# Antibody design review: a PaaX-like Cas2-like domain

The target was the transcriptional repressor PaaX-like central Cas2-like domain-containing protein from the Parcubacteria group.

Target sequence: MLYRIDEIQLKKPTIWDKKWRLIMFDIPHNKKASRDALRAKLRQLDFYPLQKSVFVTPYPCEDEIDFIGSVFGVRSHILILSLPTFSEDGTWQNYFNLKKL

Starting Fv, numbered sequentially along each chain and with residues marked HC (heavy) or LC (light) to distinguish them from the target's: VH: QVQLVQSGAEVRKPGASVKVSCKASGDSNNLTIISWVRQAPGQGLEWMGGIFLSYNKPNYAQAFQGRVTITANESTSTAYMELSSLRSEDTAIYYCARRSILEPGKVYWGAGTLVTVSS VL: DIQMTQSPSTLSASIGDRVTITCRASEGIDDDLAWYQQKPGKAPKLLIYKASKLQSGAPSRFSGSGSGTDFTLTISSLQPDDFATYYCQQEELRRPTFGGGTKLEIK

This is the structural model for those sequences.
Amino acid sequence: MLYRIDEIQLKKPTIWDKKWRLIMFDIPHNKKASRDALRAKLRQLDFYPLQKSVFVTPYPCEDEIDFIGSVFGVRSHILILSLPTFSEDGTWQNYFNLKKL
Amino acid sequence: QVQLVQSGAEVRKPGASVKVSCKASGDSNNLTIISWVRQAPGQGLEWMGGIFLSYNKPNYAQAFQGRVTITANESTSTAYMELSSLRSEDTAIYYCARRSILEPGKVYWGAGTLVTVSS
Amino acid sequence: DIQMTQSPSTLSASIGDRVTITCRASEGIDDDLAWYQQKPGKAPKLLIYKASKLQSGAPSRFSGSGSGTDFTLTISSLQPDDFATYYCQQEELRRPTFGGGTKLEIK
Repeated sequence: MLYRIDEIQLKKPTIWDKKWRLIMFDIPHNKKASRDALRAKLRQLDFYPLQKSVFVTPYPCEDEIDFIGSVFGVRSHILILSLPTFSEDGTWQNYFNLKKL
Repeated sequence: QVQLVQSGAEVRKPGASVKVSCKASGDSNNLTIISWVRQAPGQGLEWMGGIFLSYNKPNYAQAFQGRVTITANESTSTAYMELSSLRSEDTAIYYCARRSILEPGKVYWGAGTLVTVSS
Repeated sequence: DIQMTQSPSTLSASIGDRVTITCRASEGIDDDLAWYQQKPGKAPKLLIYKASKLQSGAPSRFSGSGSGTDFTLTISSLQPDDFATYYCQQEELRRPTFGGGTKLEIK
């Protein structure tokens, strides 16, 4: 288990499916240590931080988030949402170097 | 342009429940959140909870957990807030507000719904 | 829930004054803070979002500053239309809680 959490990586397909994945969480204060660990892991995996509890990636991540959330005991507080690309998402695309693909 | 239309004023006795609606016309994106905010006479704004219209995923302020239920009907773009076990302190104007992560500077408010709780 | 502490609760000022209202969050919220103006009988009106961004159509005499836990709304030269109650709100998408409000009155 610990080896897999330290080794987990997102698959980064060479062809983007034109979808964003938002990771949103509402973790209660009595689980602050787990919340902070989740944030640190999402940053380590290069999720783009929109807010302290809202992150975005262009890559499929449901299995990885299921695993991470289970390891930290907070999976039930995490919502994964999908949304299509939109005209004002240039900052997100630049961060992930999608225009070069 | 987004417009929020709320249901009309309500009068209830203590111990009853009330359900207020908020229809968000002109909204077309998947990340629309309808928040419910109340304001008692002479008091400040108090966030009660909110819901993603497209995903029917509510969350609630700690102070209202267990008394408030927020639901949505995506096909009509309508959110509902039901407050149970009413007390006189629940007399307030209940506002809905629309936000979206895609449009952070565009926040729209309903005109408010007066709920009066009296014996 | 994040507690938002706003001060002062009431502020008396004259036309032309520089006015400052403060807001403190119980934990860090980066720049996710909005300022609202509310007049009696009306819904709140957004003035500032993301701590410092002026809402379209809001007068340029309004400005916001701060990040983390401490935030300030400034009115550079008070006008008659500015007498209202002001609220801060932390803008976390999931749990957007309000400060207690500041009533700005004519001195």

All structures and outcomes here are computed predictions, unverified by measurement.

## Round 1

HC lysine 57 to tyrosine and LC arginine 94 to phenylalanine replaced residues resting on the target's Leu79 and Met24, respectively. Introducing them raised predicted affinity, and the variant became the parent.

HC Tyr57 hydrogen-bonded to Asp26, while LC Phe94 covered Met24, Phe25 and Asp26. Rings probably suited this partly hydrophobic surface better than positive charges, although new LC salt bridges to Lys52 and Arg43 may also have contributed.

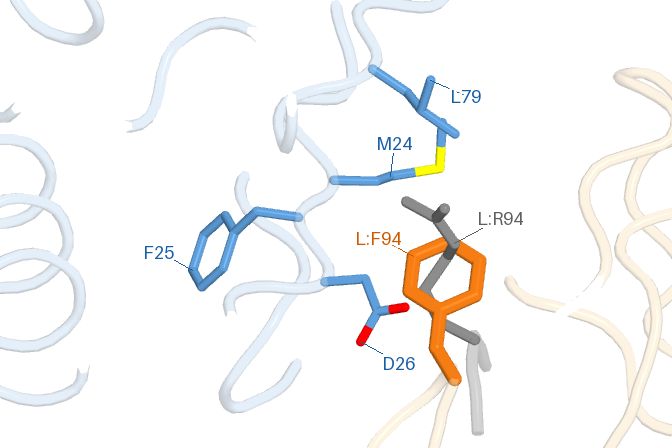
LC arginine 94 (gray) to phenylalanine (orange), with target Met24, Phe25, Asp26 and Leu79 in blue. Each close-up shows one of several predicted models, with close polar atoms joined by dashes; only those that persist from model to model count as bonds in the text.

## Round 2

HC leucine 31 to threonine accompanied LC aspartate 30 to serine and LC arginine 95 to serine. The leucine had touched target Leu81 and Leu83, the aspartate had paired with Arg39 and Arg43, and the arginine had met Asp26. Predicted binding held steady versus the parent, which was kept.

HC Thr31 retained Leu83, and neither serine made a lasting contact, suggesting that both charged LC side chains were dispensable.

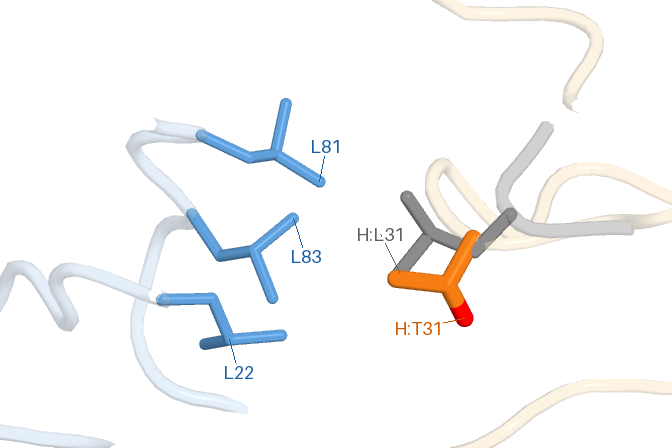
HC leucine 31 to threonine, beside target Leu22, Leu81 and Leu83.

## Round 3

The substitutions were HC phenylalanine 52 to leucine, HC tyrosine 55 to arginine and LC leucine 93 to valine. Together the old side chains had covered target strand residues Met24, Val54, Leu79 and Leu81. Modelled affinity stood above the parent's, and all three were carried forward.

HC Leu52 only grazed Leu79 and Leu81, HC Arg55 lay along Leu81, and LC Val93 kept Val54 and a backbone hydrogen bond to Gln51. Smaller side chains may have let neighbouring loops settle, since HC Asn30 gained a bond to the Ser82 backbone.

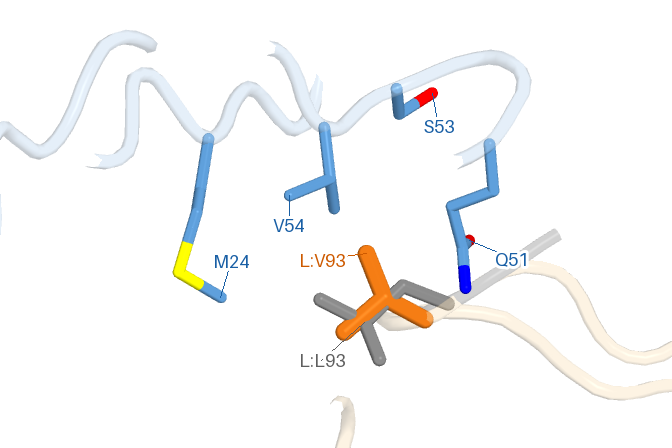
LC leucine 93 to valine, with target Met24, Gln51, Ser53 and Val54.

## Round 4

HC asparagine 30 to serine altered the partner of target Ser82, and LC phenylalanine 94 to asparagine removed the ring over Met24, Phe25 and Asp26. The variant was predicted to be less able to bind and was dropped.

HC Ser30 made no steady contact. LC Asn94 hydrogen-bonded to Ser53 and the Phe25 backbone but left Met24. The new bonds apparently did not repay the lost packing and Ser82 bond.

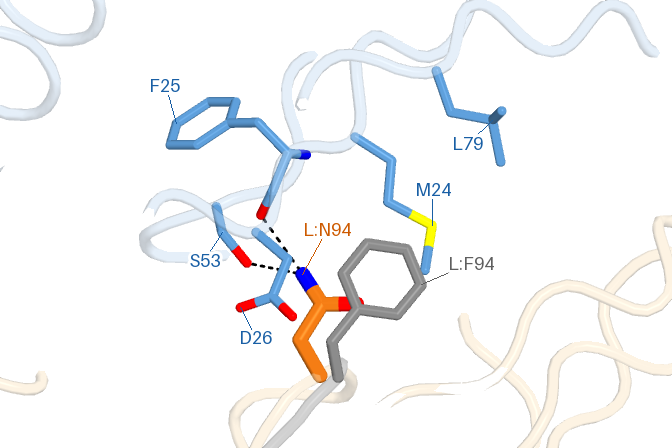
LC phenylalanine 94 to asparagine, near target Met24, Phe25, Asp26 and Ser53.

## Round 5

HC leucine 31 to valine shortened a residue touching target Leu22, Met24 and Leu83, while LC proline 96 to lysine changed one without a stable contact. Relative to the parent, the pair made the modelled interaction stronger, and both were adopted.

HC Val31 touched only Leu83, and LC Lys96 stayed off the target. Elsewhere, HC Asn59 bonded to Asp26, HC Ile101 reached Leu22 and HC Leu102 reached Leu83. The benefit was plausibly indirect, through loop repositioning by either substitution.

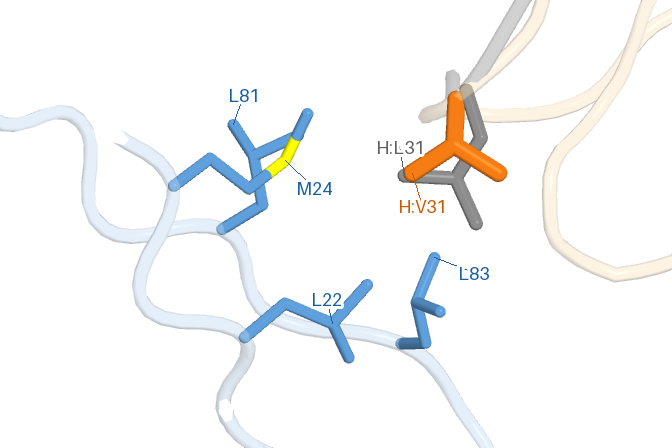
HC leucine 31 to valine, with target Leu22, Met24, Leu81 and Leu83.

## Round 6

HC asparagine 30 to leucine and LC glycine 28 to tyrosine changed residues hydrogen-bonded to target Ser82 and Lys52, respectively. Predicted binding went down, so the parent stayed.

HC Leu30 rested on Leu83, and LC Tyr28 merely brushed Lys52. Losing both bonds was a likely cause: leucine has no polar side-chain group, and tyrosine cannot adopt all of glycine's backbone conformations.

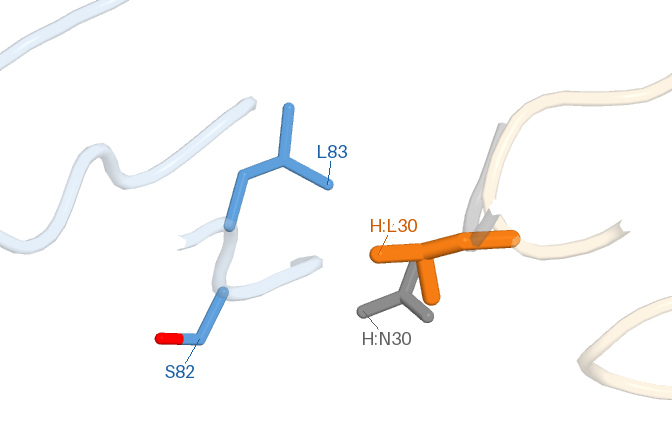
HC asparagine 30 to leucine, beside target Ser82 and Leu83.

## Round 7

HC asparagine 59 to serine, LC glycine 28 to arginine and LC aspartate 30 to leucine replaced partners of target Asp26, Lys52 and Arg39, respectively. Introducing them maintained predicted affinity, and none was adopted.

HC Ser59 scarcely reached Asp26, LC Arg28 preserved the backbone bond to Lys52, and LC Leu30 lay against that lysine. Neither the glycine itself nor the Arg39 salt bridge seemed essential.

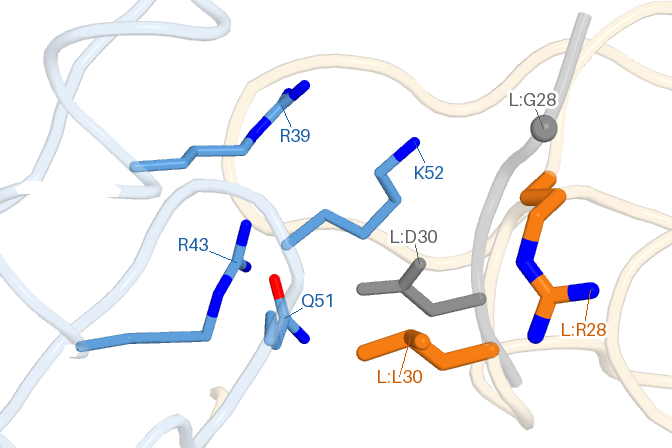
LC aspartate 30 to leucine and glycine 28 to arginine, with target Arg39, Arg43, Gln51 and Lys52.

## Round 8

HC leucine 52 to phenylalanine restored a ring where leucine had grazed target Leu79 and Leu81, and HC asparagine 59 to leucine replaced a hydrogen-bond partner of Asp26. Computed binding deteriorated sharply versus the parent, which was retained.

HC Phe52 contacted Met24, Leu79 and Leu81, but HC Leu59 found no partner, and LC Arg95 came near the like-charged Arg35. The ring may have shifted the fit, or leucine may have suited HC position 59 less than serine had.

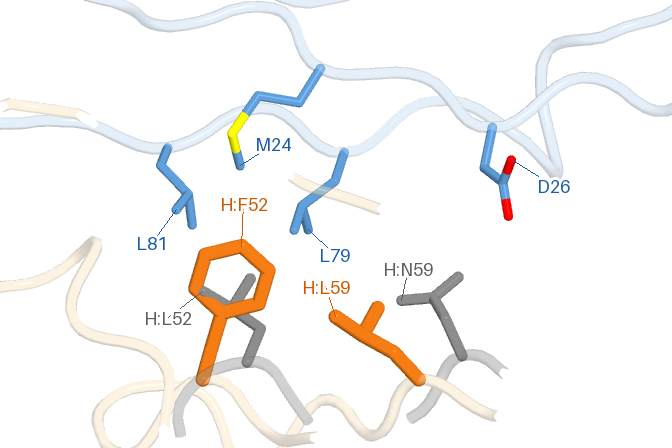
HC leucine 52 to phenylalanine and asparagine 59 to leucine, with target Met24, Asp26, Leu79 and Leu81.

## Round 9

HC asparagine 30 to lysine and HC leucine 52 to valine changed the residue bonded to target Ser82 and the one skimming Leu79 and Leu81. Predicted affinity stood far below the parent's, and the pair was discarded.

HC Lys30 formed a salt bridge with Glu88, and HC Val52 sat on Leu79. The Ser82 bond disappeared along with LC contacts to Arg39, Leu50 and Gln51, suggesting a disturbance across both chains.

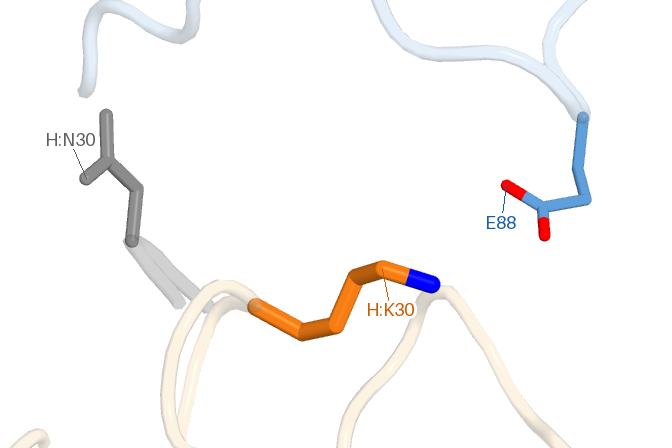
HC asparagine 30 to lysine near target Glu88, with the parent laid onto the new pose.

## Round 10

HC tyrosine 57 to isoleucine changed a contact with target Leu79, and LC valine 93 to tryptophan enlarged a residue on Met24 and Val54. The variant was expected to bind about as well, leaving the parent in place.

HC Ile57 kept Leu79. LC Trp93 added Phe25 and Leu79, but LC Phe94 lost Met24 and Phe25, so the larger ring probably just took over its neighbour's surface.

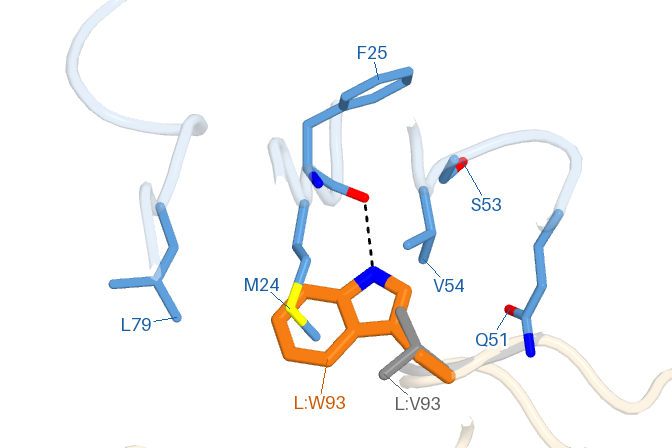
LC valine 93 to tryptophan, among target Met24, Phe25, Val54 and Leu79.

## Round 11

LC aspartate 32 to tyrosine was paired with LC glutamate 91 to threonine. The aspartate had touched target Gln51 and bonded to the Lys52 backbone; the glutamate had only brushed Gln51. Relative to the parent, the modelled interaction was weaker, and neither was kept.

LC Tyr32 bonded to the Leu50 backbone instead, while LC Thr91 remained peripheral. The cost may have arisen elsewhere, as HC Ile101 left Leu22 and Leu50, and LC Glu27 lost its salt bridge to Arg35.

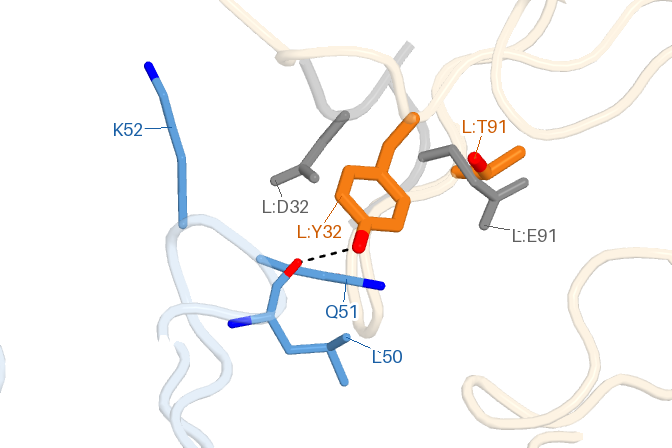
LC aspartate 32 to tyrosine and glutamate 91 to threonine, with target Leu50, Gln51 and Lys52.

## Round 12

LC aspartate 30 to glutamate lengthened the acid against target Arg39 and Lys52, and LC aspartate 31 to glycine removed a side chain with no steady partner. Predicted binding stayed put, as did the parent.

LC Glu30 bridged both Arg39 and Arg43, and LC Gly31 remained unengaged. The extra salt bridge evidently added little, perhaps because water competes for these charges.

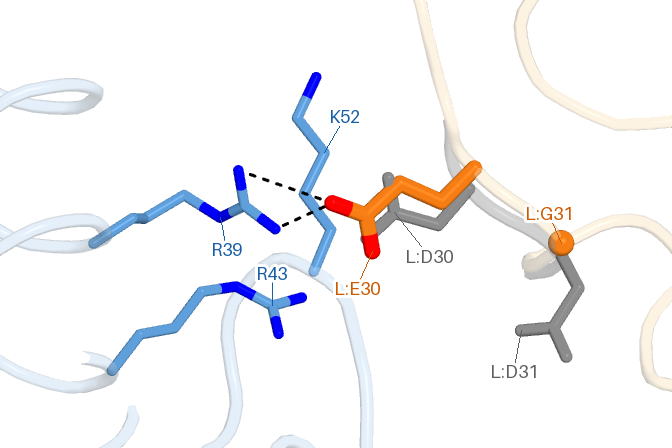
LC aspartate 30 to glutamate and aspartate 31 to glycine, near target Arg39, Arg43 and Lys52.

## Round 13

HC isoleucine 101 to valine trimmed a residue on target Leu22 and Leu50, while HC proline 104 to phenylalanine enlarged one with no lasting contact. Introducing them left computed affinity about unchanged, and the parent remained.

HC Val101 moved to Met24 and Val54, HC Phe104 covered Leu50 and Gln51, and LC Val93 lost Met24. Hydrophobic packing appeared mainly to have been redistributed.

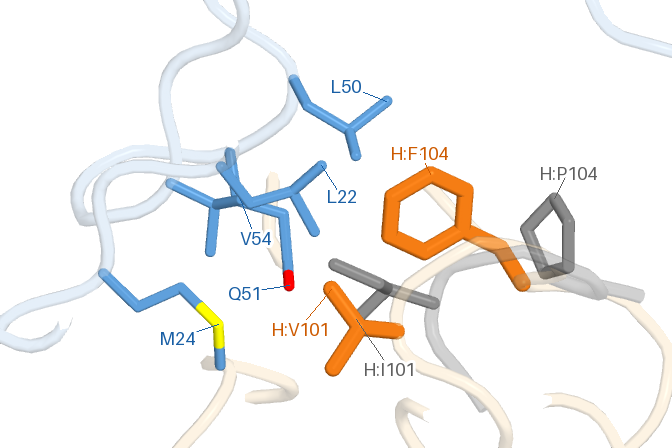
HC isoleucine 101 to valine and proline 104 to phenylalanine, with target Leu22, Met24, Leu50, Gln51 and Val54.

## Round 14

This round combined HC arginine 55 to isoleucine, LC aspartate 30 to histidine and LC lysine 50 to aspartate. The old residues had bonded to the target's Ile80 backbone, Arg39 and the Leu50 backbone, respectively. Predicted binding deteriorated greatly versus the parent, and the variant was set aside.

The complex could not be placed reliably, so no new contacts could explain the result. Because LC position 30 had tolerated other residues, replacing the two backbone partners seemed the likelier cause.

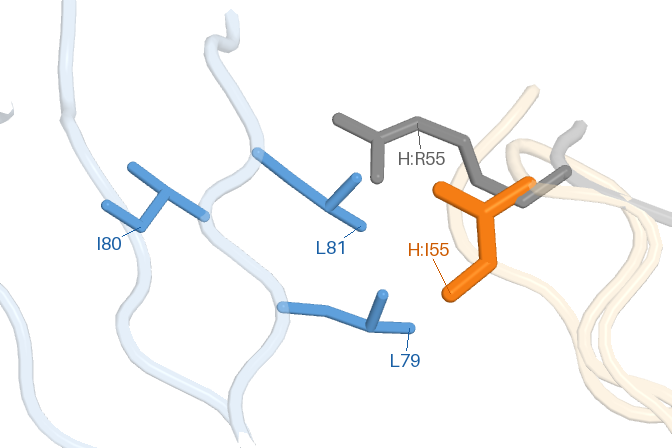
HC arginine 55 to isoleucine, laid onto the parent's pose beside target Leu79, Ile80 and Leu81.

## Round 15

LC aspartate 30 to glutamate, at the contact with target Arg39 and Lys52, returned alongside LC glutamine 55 to lysine, at a site with no stable contact. Modelled affinity stood level with that of the parent, which was kept.

LC Glu30 reproduced the aspartate's contacts and LC Lys55 gained none, consistent with the unchanged outcome.

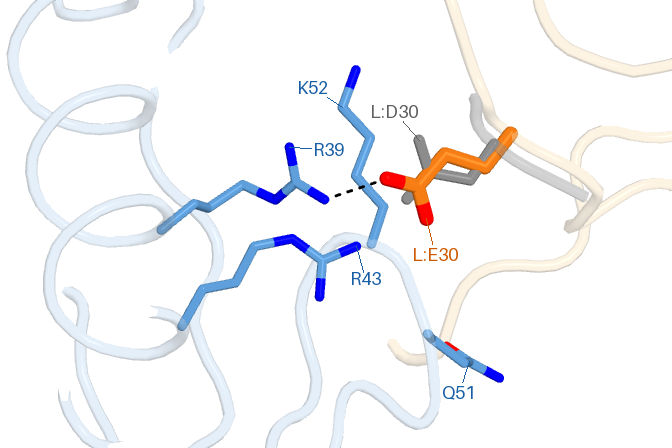
LC aspartate 30 to glutamate, with target Arg39, Arg43, Gln51 and Lys52.

## Round 16

HC leucine 52 to glutamate changed the light contact with target Leu79 and Leu81. LC valine 93 to serine replaced a residue touching Met24 and Val54 and backbone-bonded to Gln51. The variant was predicted to be far less able to bind and was dropped.

HC Glu52 lay on Leu79, while LC Ser93 turned to Ser53 and the Phe25 backbone. Placing a charge against leucine and uncovering hydrophobic strand residues were both plausible penalties.

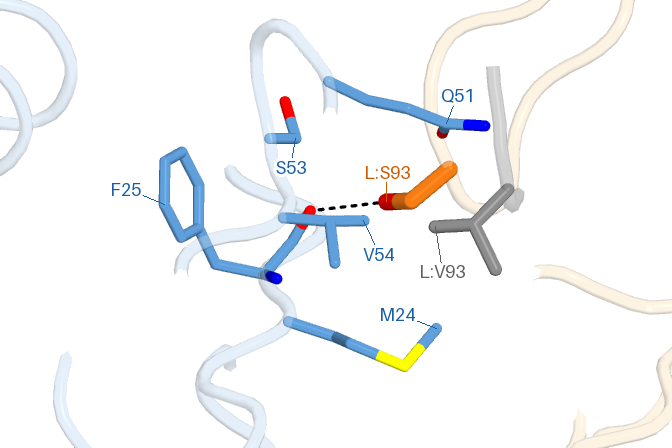
LC valine 93 to serine, with target Met24, Phe25, Gln51, Ser53 and Val54.

## Round 17

HC tyrosine 57 to valine, HC isoleucine 101 to glutamine and LC isoleucine 29 to phenylalanine came together. The first site had touched target Leu79, the second Leu22 and Leu50, and the third, faintly, Lys52. Relative to the parent, which was retained, the computed interaction was much weaker.

HC Val57 and LC Phe29 kept those contacts, but HC Gln101 traded its packing for a hydrogen bond to Gln51. Leaving the target's leucines was a likely cost, though it was not tested alone.

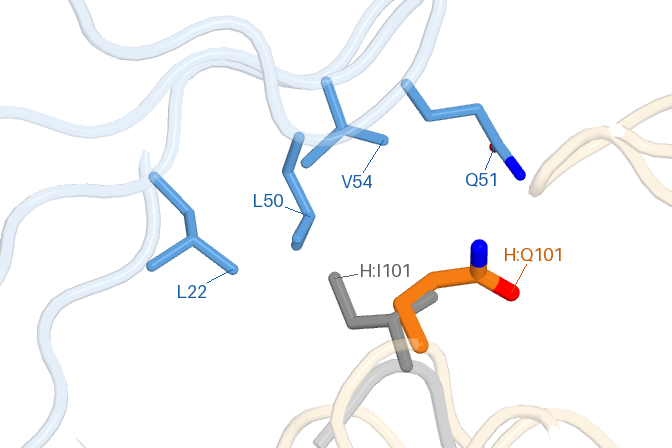
HC isoleucine 101 to glutamine, near target Leu22, Leu50, Gln51 and Val54.

## Round 18

LC glutamate 27 to leucine removed an acid bonded to target His29 and Arg35, and LC aspartate 30 to tyrosine removed the one paired with Arg39. Predicted binding went down, and the parent stayed.

LC Leu27 rested on His29 and LC Tyr30 on Lys52, without either salt bridge. Given the earlier tolerance at LC position 30, the Arg35 bridge was probably the greater loss.

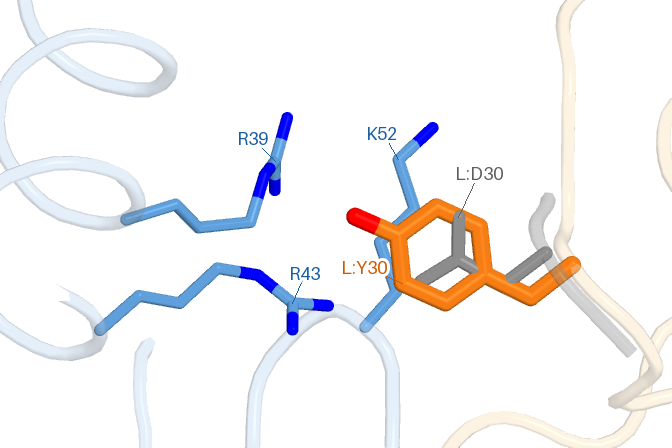
LC aspartate 30 to tyrosine, beside target Arg39, Arg43 and Lys52.

## The final design

The round 5 variant was best overall, with predicted binding far above that of the starting Fv and a confidently modelled interface. Its new residues were HC Val31, Leu52, Arg55 and Tyr57, and LC Val93, Phe94 and Lys96.

Final sequence: VH: QVQLVQSGAEVRKPGASVKVSCKASGDSNNVTIISWVRQAPGQGLEWMGGILLSRNYPNYAQAFQGRVTITANESTSTAYMELSSLRSEDTAIYYCARRSILEPGKVYWGAGTLVTVSS VL: DIQMTQSPSTLSASIGDRVTITCRASEGIDDDLAWYQQKPGKAPKLLIYKASKLQSGAPSRFSGSGSGTDFTLTISSLQPDDFATYYCQQEEVFRKTFGGGTKLEIK

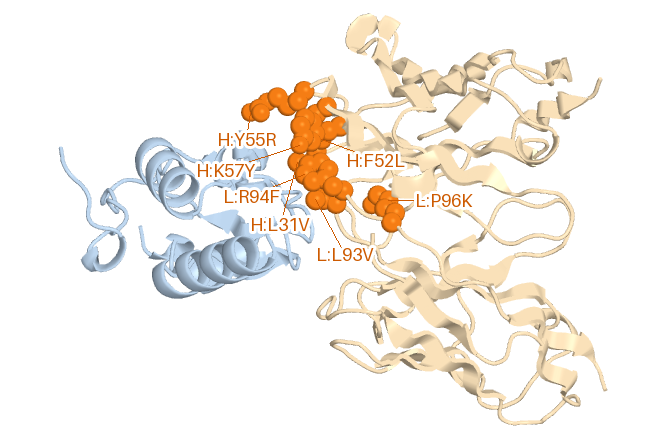
The final complex, with the target pale blue, the binder pale orange and side chains differing from the start as orange spheres.

## What the predictions favored

Substitutions always came in groups, so each positional preference remained an inference. The predictions favored hydrophobic cover for the target's strands: aliphatic HC Val31, Ile101 and Leu102 over the target's Leu22, Leu50 and Leu83, a nonpolar residue at LC position 93 over Met24 and Val54, and a ring at LC position 94. Leucine seemed preferred at HC position 52 despite its slight contact, since every variant replacing it fared far worse.

Around that core, they favored polar side chains reaching the target's backbone: HC Asn30 to Ser82, HC Arg55 to Ile80, LC Asp32 to Lys52 and LC Lys50 to Leu50. An acid at LC position 27, facing Arg35, appeared more valuable than one at LC position 30.

They argued against polar replacements at HC positions 52 and 101 or LC positions 93 and 94, and against giving up those backbone bonds for extra packing or a new salt bridge.